User: A phenylalanine on a loop stands out among the mostly acidic and polar residues at this site on a winged helix-turn-helix domain-containing protein. How does the starting nanobody meet it?
Target: MNKMTQKEQLLKYFQEEDFSITTLECMQKLLILDLQGVIRDLKQDGHRIESFYMCKKNMYGDLKTFKRYYLIEDEHDYIQFEREREVLKGVTL
Starting nanobody: QVQLQESGGGLVQAGGSLRLSCAASGQTSSTYAYGWFRQAPGKEREFVALIKGKKGRTYYADSVQGRFTISRDNAETTVYLQMNSLKPEDTAVYYCAARNYSSPSGGPDYDYWGQGTQVTVSS

The predicted pose of the binder on its target:
């Protein structure tokens, strides 16, 4: 069994499961704790990644913010990212 | 190293339907995305529809949204374009295109193109 790096796992997720991921989803699905570091590595490899902040209440009702990251591979990804950003930026989930 | 062959083109009356097929062969296991493009006489080639990724995310040009549907079979080697409510302005040569998984510099260009199939919509 080939062992994938965290960078390879995240890229595979973007391409095979969903073109976006949040920090929370990444921890839950990929068990990658340093998403920002892996995103930086993908950007250094030449991948275009965009993001915006989202919000969610914790168990005590406090509003917490986190990023949703998008892999942009063509203009259509960017248009969809822009649409989702317009609707979801800052919105409490 | 992927070969693409379109089929299903022809002559159809306005308001009719047509289903295009694109058969992919060769080293298709690394293919990430398939698209349909069209070119009318005297015009630049334009985007029609795209299906990408394992989950089959789809995108459509505004001019065909709601009328055309892109899909692919379970083996992911044949891609279809279902064209409903056809209009004379849909008349064009339709091309299938395919793209491999992006390298680190991942561009938007398609790596492989078919020869095209003519679609003619009469009024």
């Amino acid at each position: 069994m080939n062992k994938m790096t965290q960078k390879e796992q995240l890229l595979k997720y973007f391409q095979e499961e969903d073109f976006s991921i949040t920090t929370l989803e990444c921890m839950q699905k990929l068990l990658i704790l340093d998403l920002q570091g892996v995103i930086r590595d993908l950007k250094q490899d030449g991948h275009r990644i965009e993001s915006f902040y989202m919000c969610k209440k914790n168990m005590y009702g406090d509003l917490k913010t986190f990023k949703r990251y998008y892999l942009i591979e063509d203009e259509h990804d960017y248009i969809q990212f822009e649409r989702e950003r317009e609707v979801l930026k800052g919105v409490t989930l | 190293q992927v070969q693409l062959q379109e089929s299903g083109g022809g002559l159809v009356q306005a308001g009719g339907s047509l289903r295009l097929s694109c058969a992919a062969s060769g080293q298709t296991s690394s293919t990430y995305a398939y698209g349909w493009f069209r070119q009318a006489p005297g015009k630049e080639r334009e985007f029609v529809a795209l299906i990408k990724g394992k989950k089959g995310r789809t995108y459509y040009a505004d001019s065909v949204q709601g009328r055309f549907t892109i899909s692919r079979d379970n083996a992911e080697t044949t891609v279809y374009l279902q064209m409903n409510s056809l209009k004379p302005e849909d008349t064009a040569v339709y091309y299938c295109a395919a793209r491999n998984y992006s390298s680190p510099s991942g561009g938007p260009d398609y790596d492989y193109w078919g020869q095209g199939t003519q679609v003619t919509v009469s009024s």

Expert: That residue is the target's Phe19, and the binder's Arg57 rests against it. Around it lie the target's Gln15, Glu16, Glu17, Asp45, His76, Asp77 and Gln80 in helices, and Gly46, His47, Glu73 and Asp74 in loops. The nanobody approaches mainly through CDR2 and CDR3, with numbering sequential along each chain. Every structure here, and every gain, loss or tie, is a computed estimate rather than a measurement.

User: In the binder's CDR3, Pro104 lies against the target's Asp45. What does Pro104 to Tyr do?

Expert: The calculation rates it about level with the start, so it is not kept. The tyrosine hydrogen-bonds to the target's Gln15 and leans on His47 and Glu73, perhaps just trading one set of contacts for another.

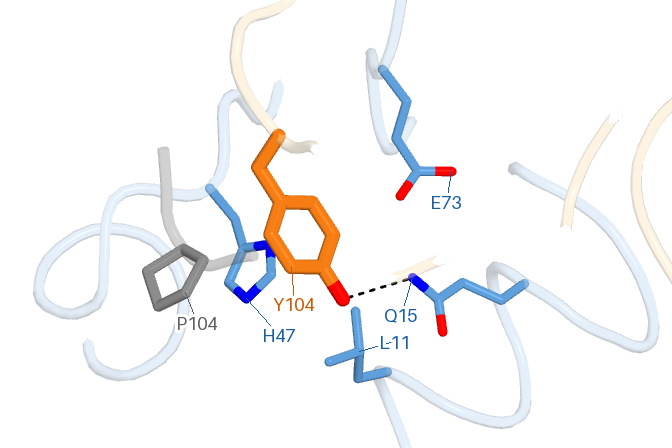
Pro104 to Tyr near the target's Gln15, His47 and Glu73, with the old side chain gray, the new one orange and target residues blue. Dashes in these pictures mark polar contacts in a single prediction; the text goes by what most predictions agree on, which may be fewer bonds.

User: Its neighbor Ser103 has no steady hold on the target. What about Ser103 to Pro?

Expert: The result is essentially unchanged, and serine stays. Proline makes no lasting contact either, so the loop seems to tolerate a stiffer residue here without profiting.

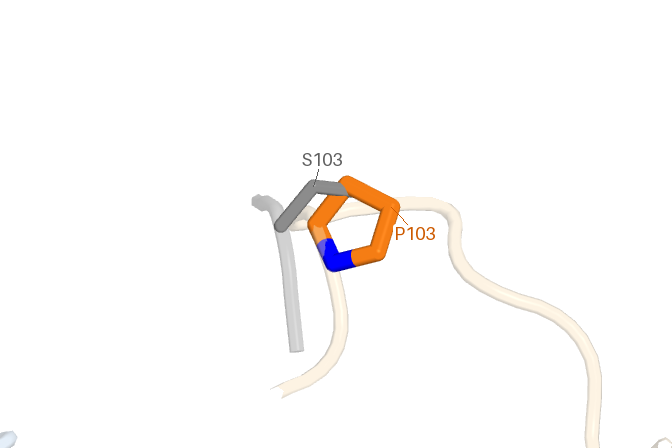
Ser103 to Pro, with no target residue close enough to draw.

User: Arg57 in CDR2 touches the target's Phe19 and forms a salt bridge with Asp77. How does Arg57 to Trp fare?

Expert: It is disfavored by the calculation, and the variant cannot be placed reliably on the target. Tryptophan could in principle stack on a phenylalanine, but it is bulkier and lacks the charge to pair with Asp77.

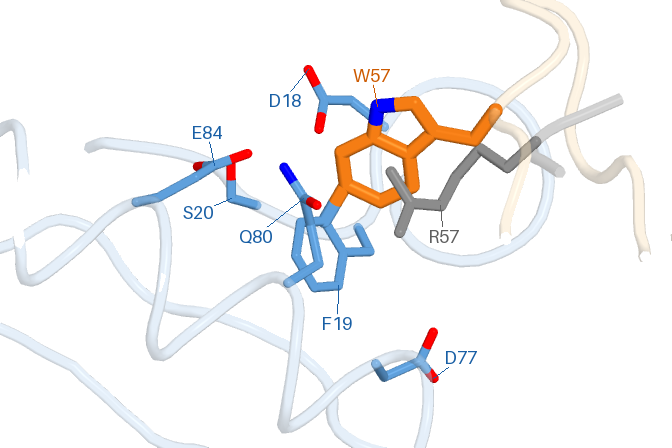
Arg57 to Trp, with target residues including Phe19, Asp77 and Gln80.

User: Gly53 in CDR2 grazes the target's Gln15, and Ser102 in CDR3 grazes Gln15 and Glu73. What if Gly53 to Tyr comes with Ser102 to Thr?

Expert: The calculation disfavors the pair and leaves the binding position uncertain. A large ring replacing glycine might crowd the loop, though the threonine could also be responsible.

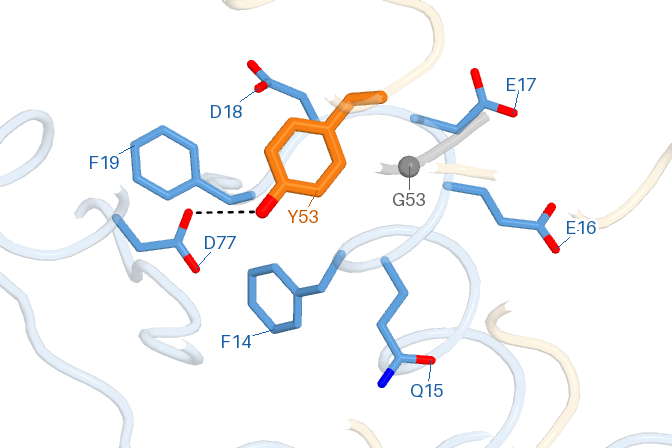
Gly53 to Tyr, with target residues including Gln15, Glu16 and Phe19.

User: Thr58 in CDR2 makes no consistent target contact. What happens with Thr58 to Ser?

Expert: This swap is favored by the calculation, and the variant becomes the best design so far. Serine makes no steady contact either, so its contacts do not explain the gain. Losing a methyl group might subtly adjust the neighboring Arg57 and Tyr59.

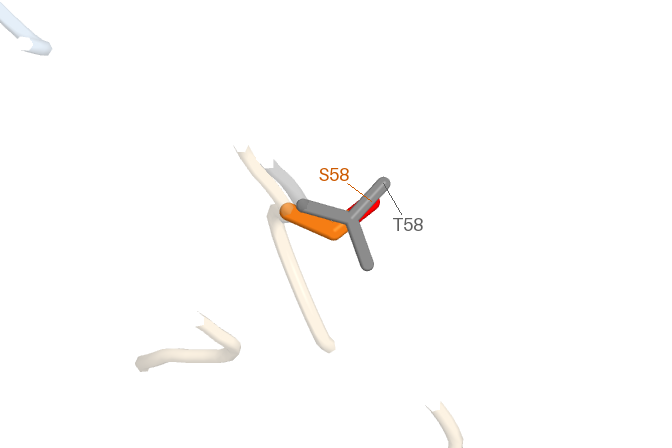
Thr58 to Ser, with no target residue within drawing range.

User: With Ser58 carried forward, the binder's Tyr59 sits against the target's His76 and Gln80 and hydrogen-bonds to Asp77, while Pro104 meets Asp45, Gly46 and His47. What about Tyr59 to Met plus Pro104 to Ala?

Expert: Together they are strongly disfavored, and no dependable arrangement emerges. Methionine lacks tyrosine's ring and hydroxyl, and alanine loosens a backbone that proline restrains. Either change could matter.

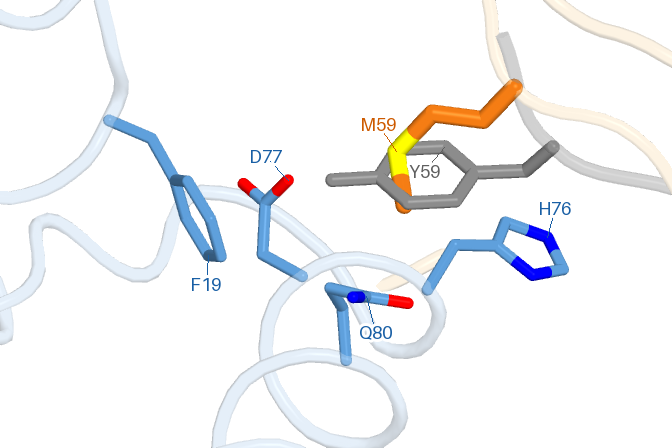
Tyr59 to Met near the target's Phe19, His76, Asp77 and Gln80.

User: The binder's Arg57 still contacts Phe19 and Asp77. How does Arg57 to Leu compare?

Expert: The calculation heavily disfavors it, with no trustworthy placement. Leucine offers a greasy surface for Phe19 but nothing for Asp77, which suggests hydrophobicity alone is not enough.

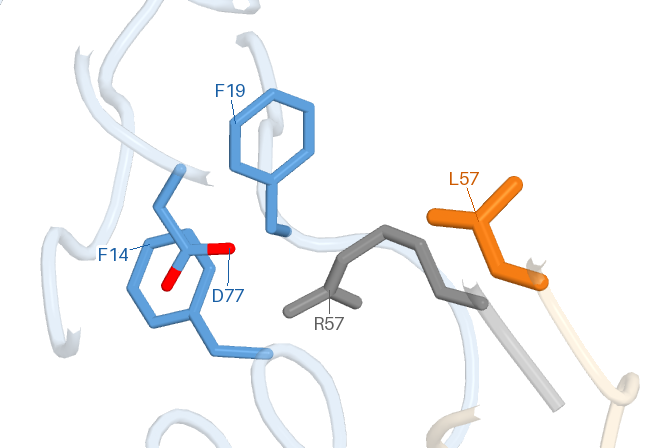
Arg57 to Leu beside the target's Phe14, Phe19 and Asp77.

User: And Arg57 to Ser, at that same spot by Phe19 and Asp77?

Expert: Serine is also strongly disfavored, and the docking is unresolved. Aromatic, aliphatic and small polar replacements all fall short, so the likely requirement is arginine's combination of reach, a flat face and positive charge.

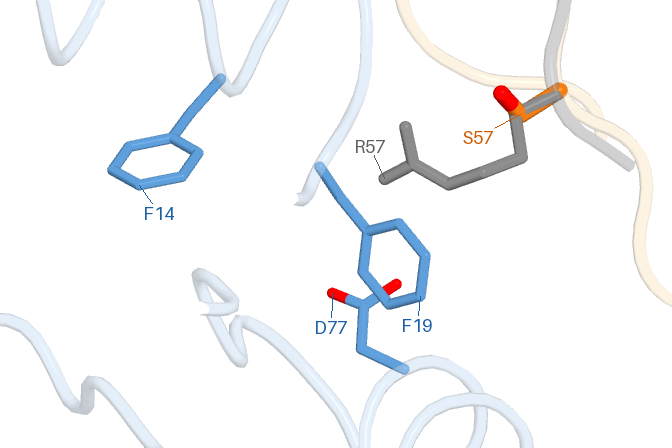
Arg57 to Ser with the target's Phe14, Phe19 and Asp77.

User: Tyr32 in CDR1 contacts the target's Gln15 and Glu73 in the starting design, but has no steady partner in the best design so far. Gly53 still brushes Gln15. What do Tyr32 to Ser and Gly53 to Asn give?

Expert: They are disfavored by a wide margin, and the complex is too uncertain to read contacts from. Tyr32 may support the binder's own loops, or position 53 may need glycine's flexibility. The pair cannot separate these ideas.

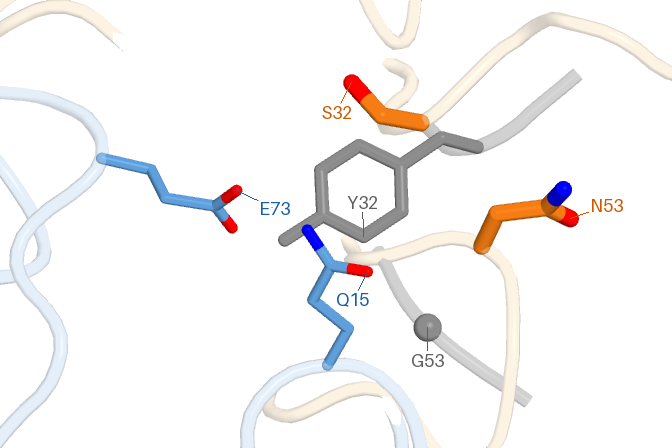
Tyr32 to Ser and Gly53 to Asn near the target's Gln15 and Glu73.

User: Lys55 in CDR2 lies along the target's Glu17 and forms a salt bridge with it, and Pro104 touches Asp45, Gly46 and His47. What about Lys55 to Thr with Pro104 to Phe?

Expert: This variant is disfavored by the calculation and has no convincing fit. Since the similarly sized tyrosine is tolerated at 104 in the starting design, suspicion leans toward the lost charge at 55, although neither swap is isolated.

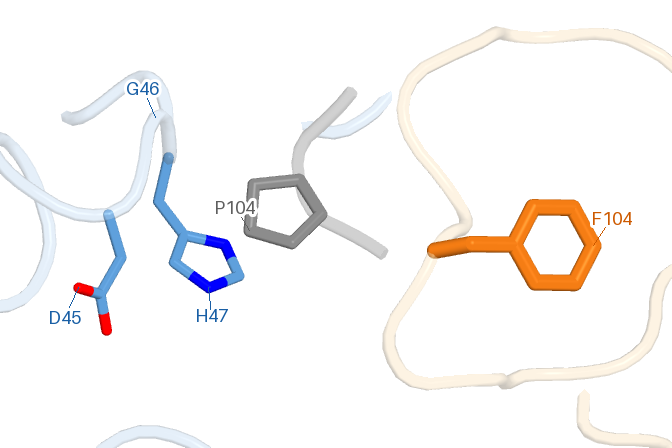
Pro104 to Phe beside the target's Asp45, Gly46 and His47.

User: Suppose Tyr32 to Arg, where there is no steady contact, accompanies Lys55 to Gln, at the Glu17 salt bridge?

Expert: The calculation disfavors the combination, leaving the binder's orientation in doubt. Net charge is preserved, but glutamine cannot form that salt bridge, so where the charge sits may matter. Losing the Tyr32 ring could also contribute.

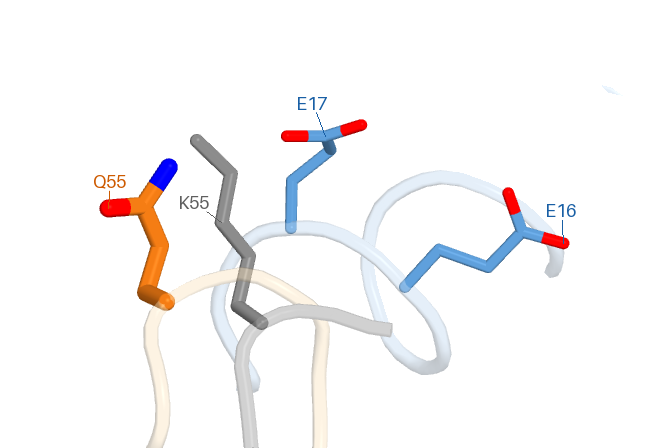
Lys55 to Gln near the target's Glu16 and Glu17.

User: Lys52 in CDR2 forms salt bridges with the target's Glu73, Asp74 and Asp77. How does Lys52 to Arg do alongside Tyr32 to Leu, at that noncontacting CDR1 position?

Expert: The pair is sharply disfavored, with no reliable model of the interface. Arginine keeps the charge, but its broad tip may not fit where lysine's compact one nestles among the acids. The leucine remains a possible cause too.

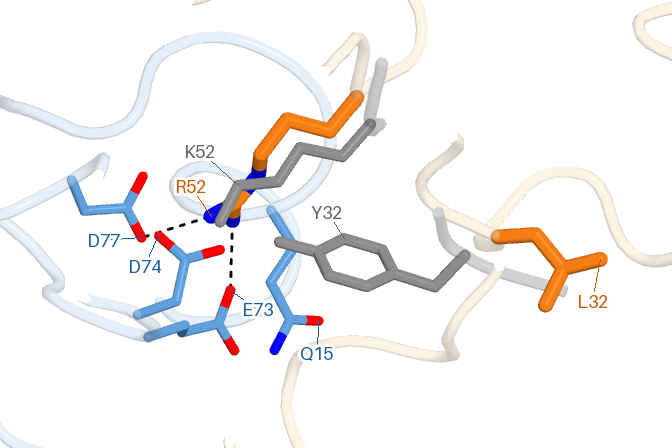
Lys52 to Arg and Tyr32 to Leu, with the target's Gln15, Glu73, Asp74 and Asp77.

User: What about Tyr32 to Phe, again with no steady contact to start from, and Tyr59 to Gly, where the ring meets His76 and Gln80 and the hydroxyl bonds to Asp77?

Expert: The calculation strongly disfavors them and settles on no clear arrangement. Phenylalanine removes only a hydroxyl, whereas glycine removes a whole contacting side chain, making position 59 the likelier cause, though that is unproven.

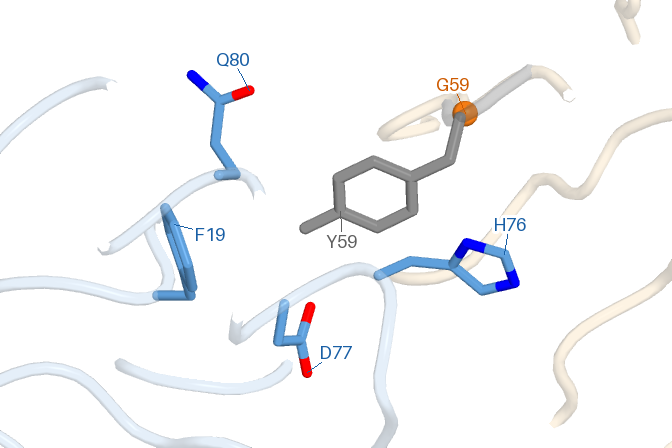
Tyr59 to Gly near the target's Phe19, His76, Asp77 and Gln80.

User: Lys54 in CDR2 rests on the target's Glu16, and Tyr101 in CDR3 rests on Gln15. What comes of Lys54 to Arg with Tyr101 to Arg?

Expert: This variant is strongly favored by the calculation and becomes the best design so far. Arg54 stays against Glu16, makes a backbone-to-backbone hydrogen bond with it, and forms a salt bridge with Glu17. Arg101 keeps touching Gln15, adds hydrogen bonds involving its own backbone and that of Gln15, and forms a salt bridge with Glu73. Long, positive side chains plausibly suit these acidic neighbors, but the credit belongs to the pair.

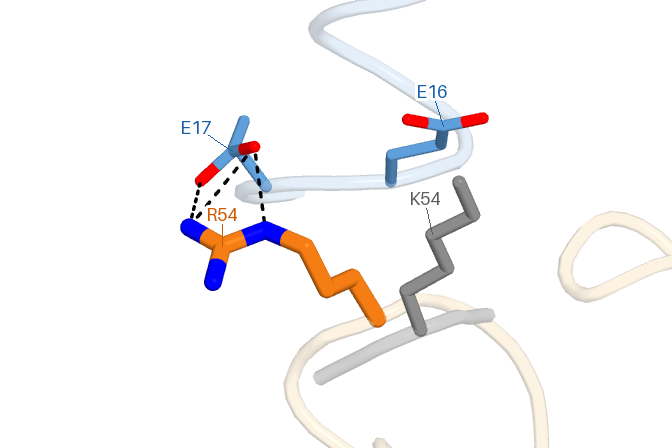
Lys54 to Arg beside the target's Glu16 and Glu17.

User: With both arginines carried forward, what about Asn100 to Asp, at a CDR3 position with no lasting target contact?

Expert: It is heavily disfavored. The aspartate finds no steady partner either, but the binder shifts: its Leu50 loses the packing against the target's His76, Arg54 against Glu16, and Lys55 against Glu17. A negative charge may be repelled by the acidic site, or may distract the neighboring Arg99 and Arg101.

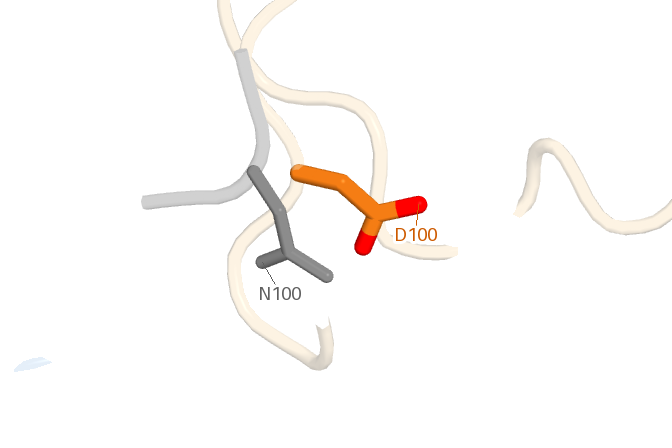
Asn100 to Asp, with no target residue near enough to show.

User: Ser30 in CDR1 only skims the target's Glu16. What does Ser30 to Tyr do?

Expert: The calculation disfavors it by a large margin, and the binder's placement becomes unclear. There may be too little room for a ring at this edge, but no contacts confirm that.

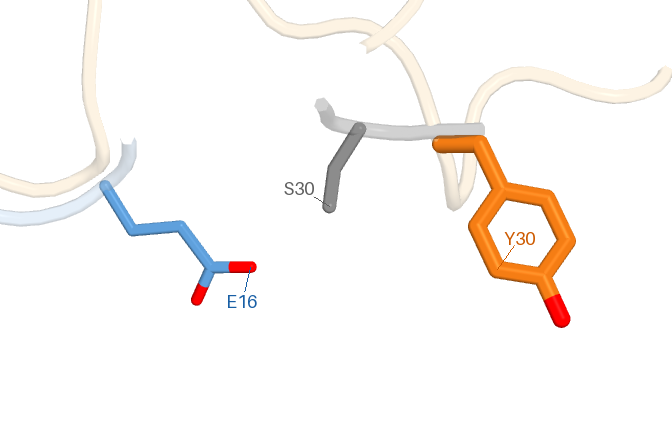
Ser30 to Tyr near the target's Glu16.

User: Which design comes out best overall?

Expert: The one carrying Lys54 to Arg, Thr58 to Ser and Tyr101 to Arg. It is strongly favored over the start, and its predicted interface is moderately confident.
Final nanobody: QVQLQESGGGLVQAGGSLRLSCAASGQTSSTYAYGWFRQAPGKEREFVALIKGRKGRSYYADSVQGRFTISRDNAETTVYLQMNSLKPEDTAVYYCAARNRSSPSGGPDYDYWGQGTQVTVSS

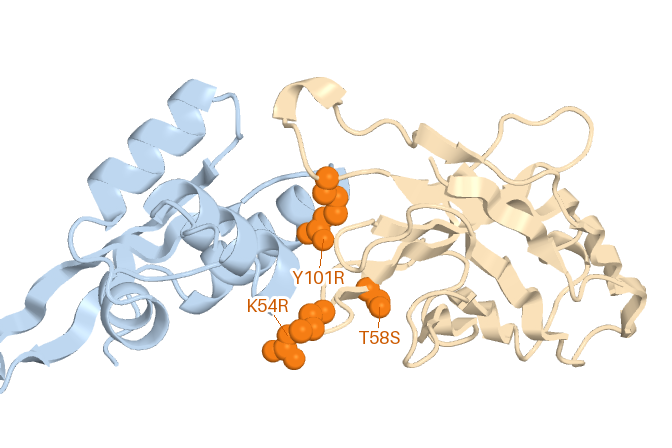
The whole final complex, with the target pale blue, the binder pale orange and side chains that differ from the start as orange spheres.

User: What does this target want from a binder?

Expert: The predictions favor well-placed positive charge, mostly from CDR2. The binder's Lys52 pairs with the target's Glu73, Asp74 and Asp77. Arg54 and Lys55 pair with Glu17 while their backbones bond to Glu16, and Arg101 in CDR3 links Gln15 and Glu73. Arginine is preferred at 57 over every replacement tried, although in the final model it rests on Phe19 without the Asp77 salt bridge.

Uncharged side chains complete the predicted interface. The binder's Tyr59 supplies a ring against His76 and a hydrogen bond to Asp77, Leu50 and framework Phe47 also cover His76, and Pro104 meets the target's Gly46 and His47. Serine is preferred to threonine at 58, while Pro103 and Tyr104 are each neutral in the starting design.

The predictions argue against replacing Arg57 with an uncharged residue, putting an acid at 100 or adding a bulky ring at 30. Variants that alter Tyr32, Lys52, Gly53, Lys55 or Tyr59 are also disfavored, but those swaps come only in pairs, so the case for keeping each residue is less certain.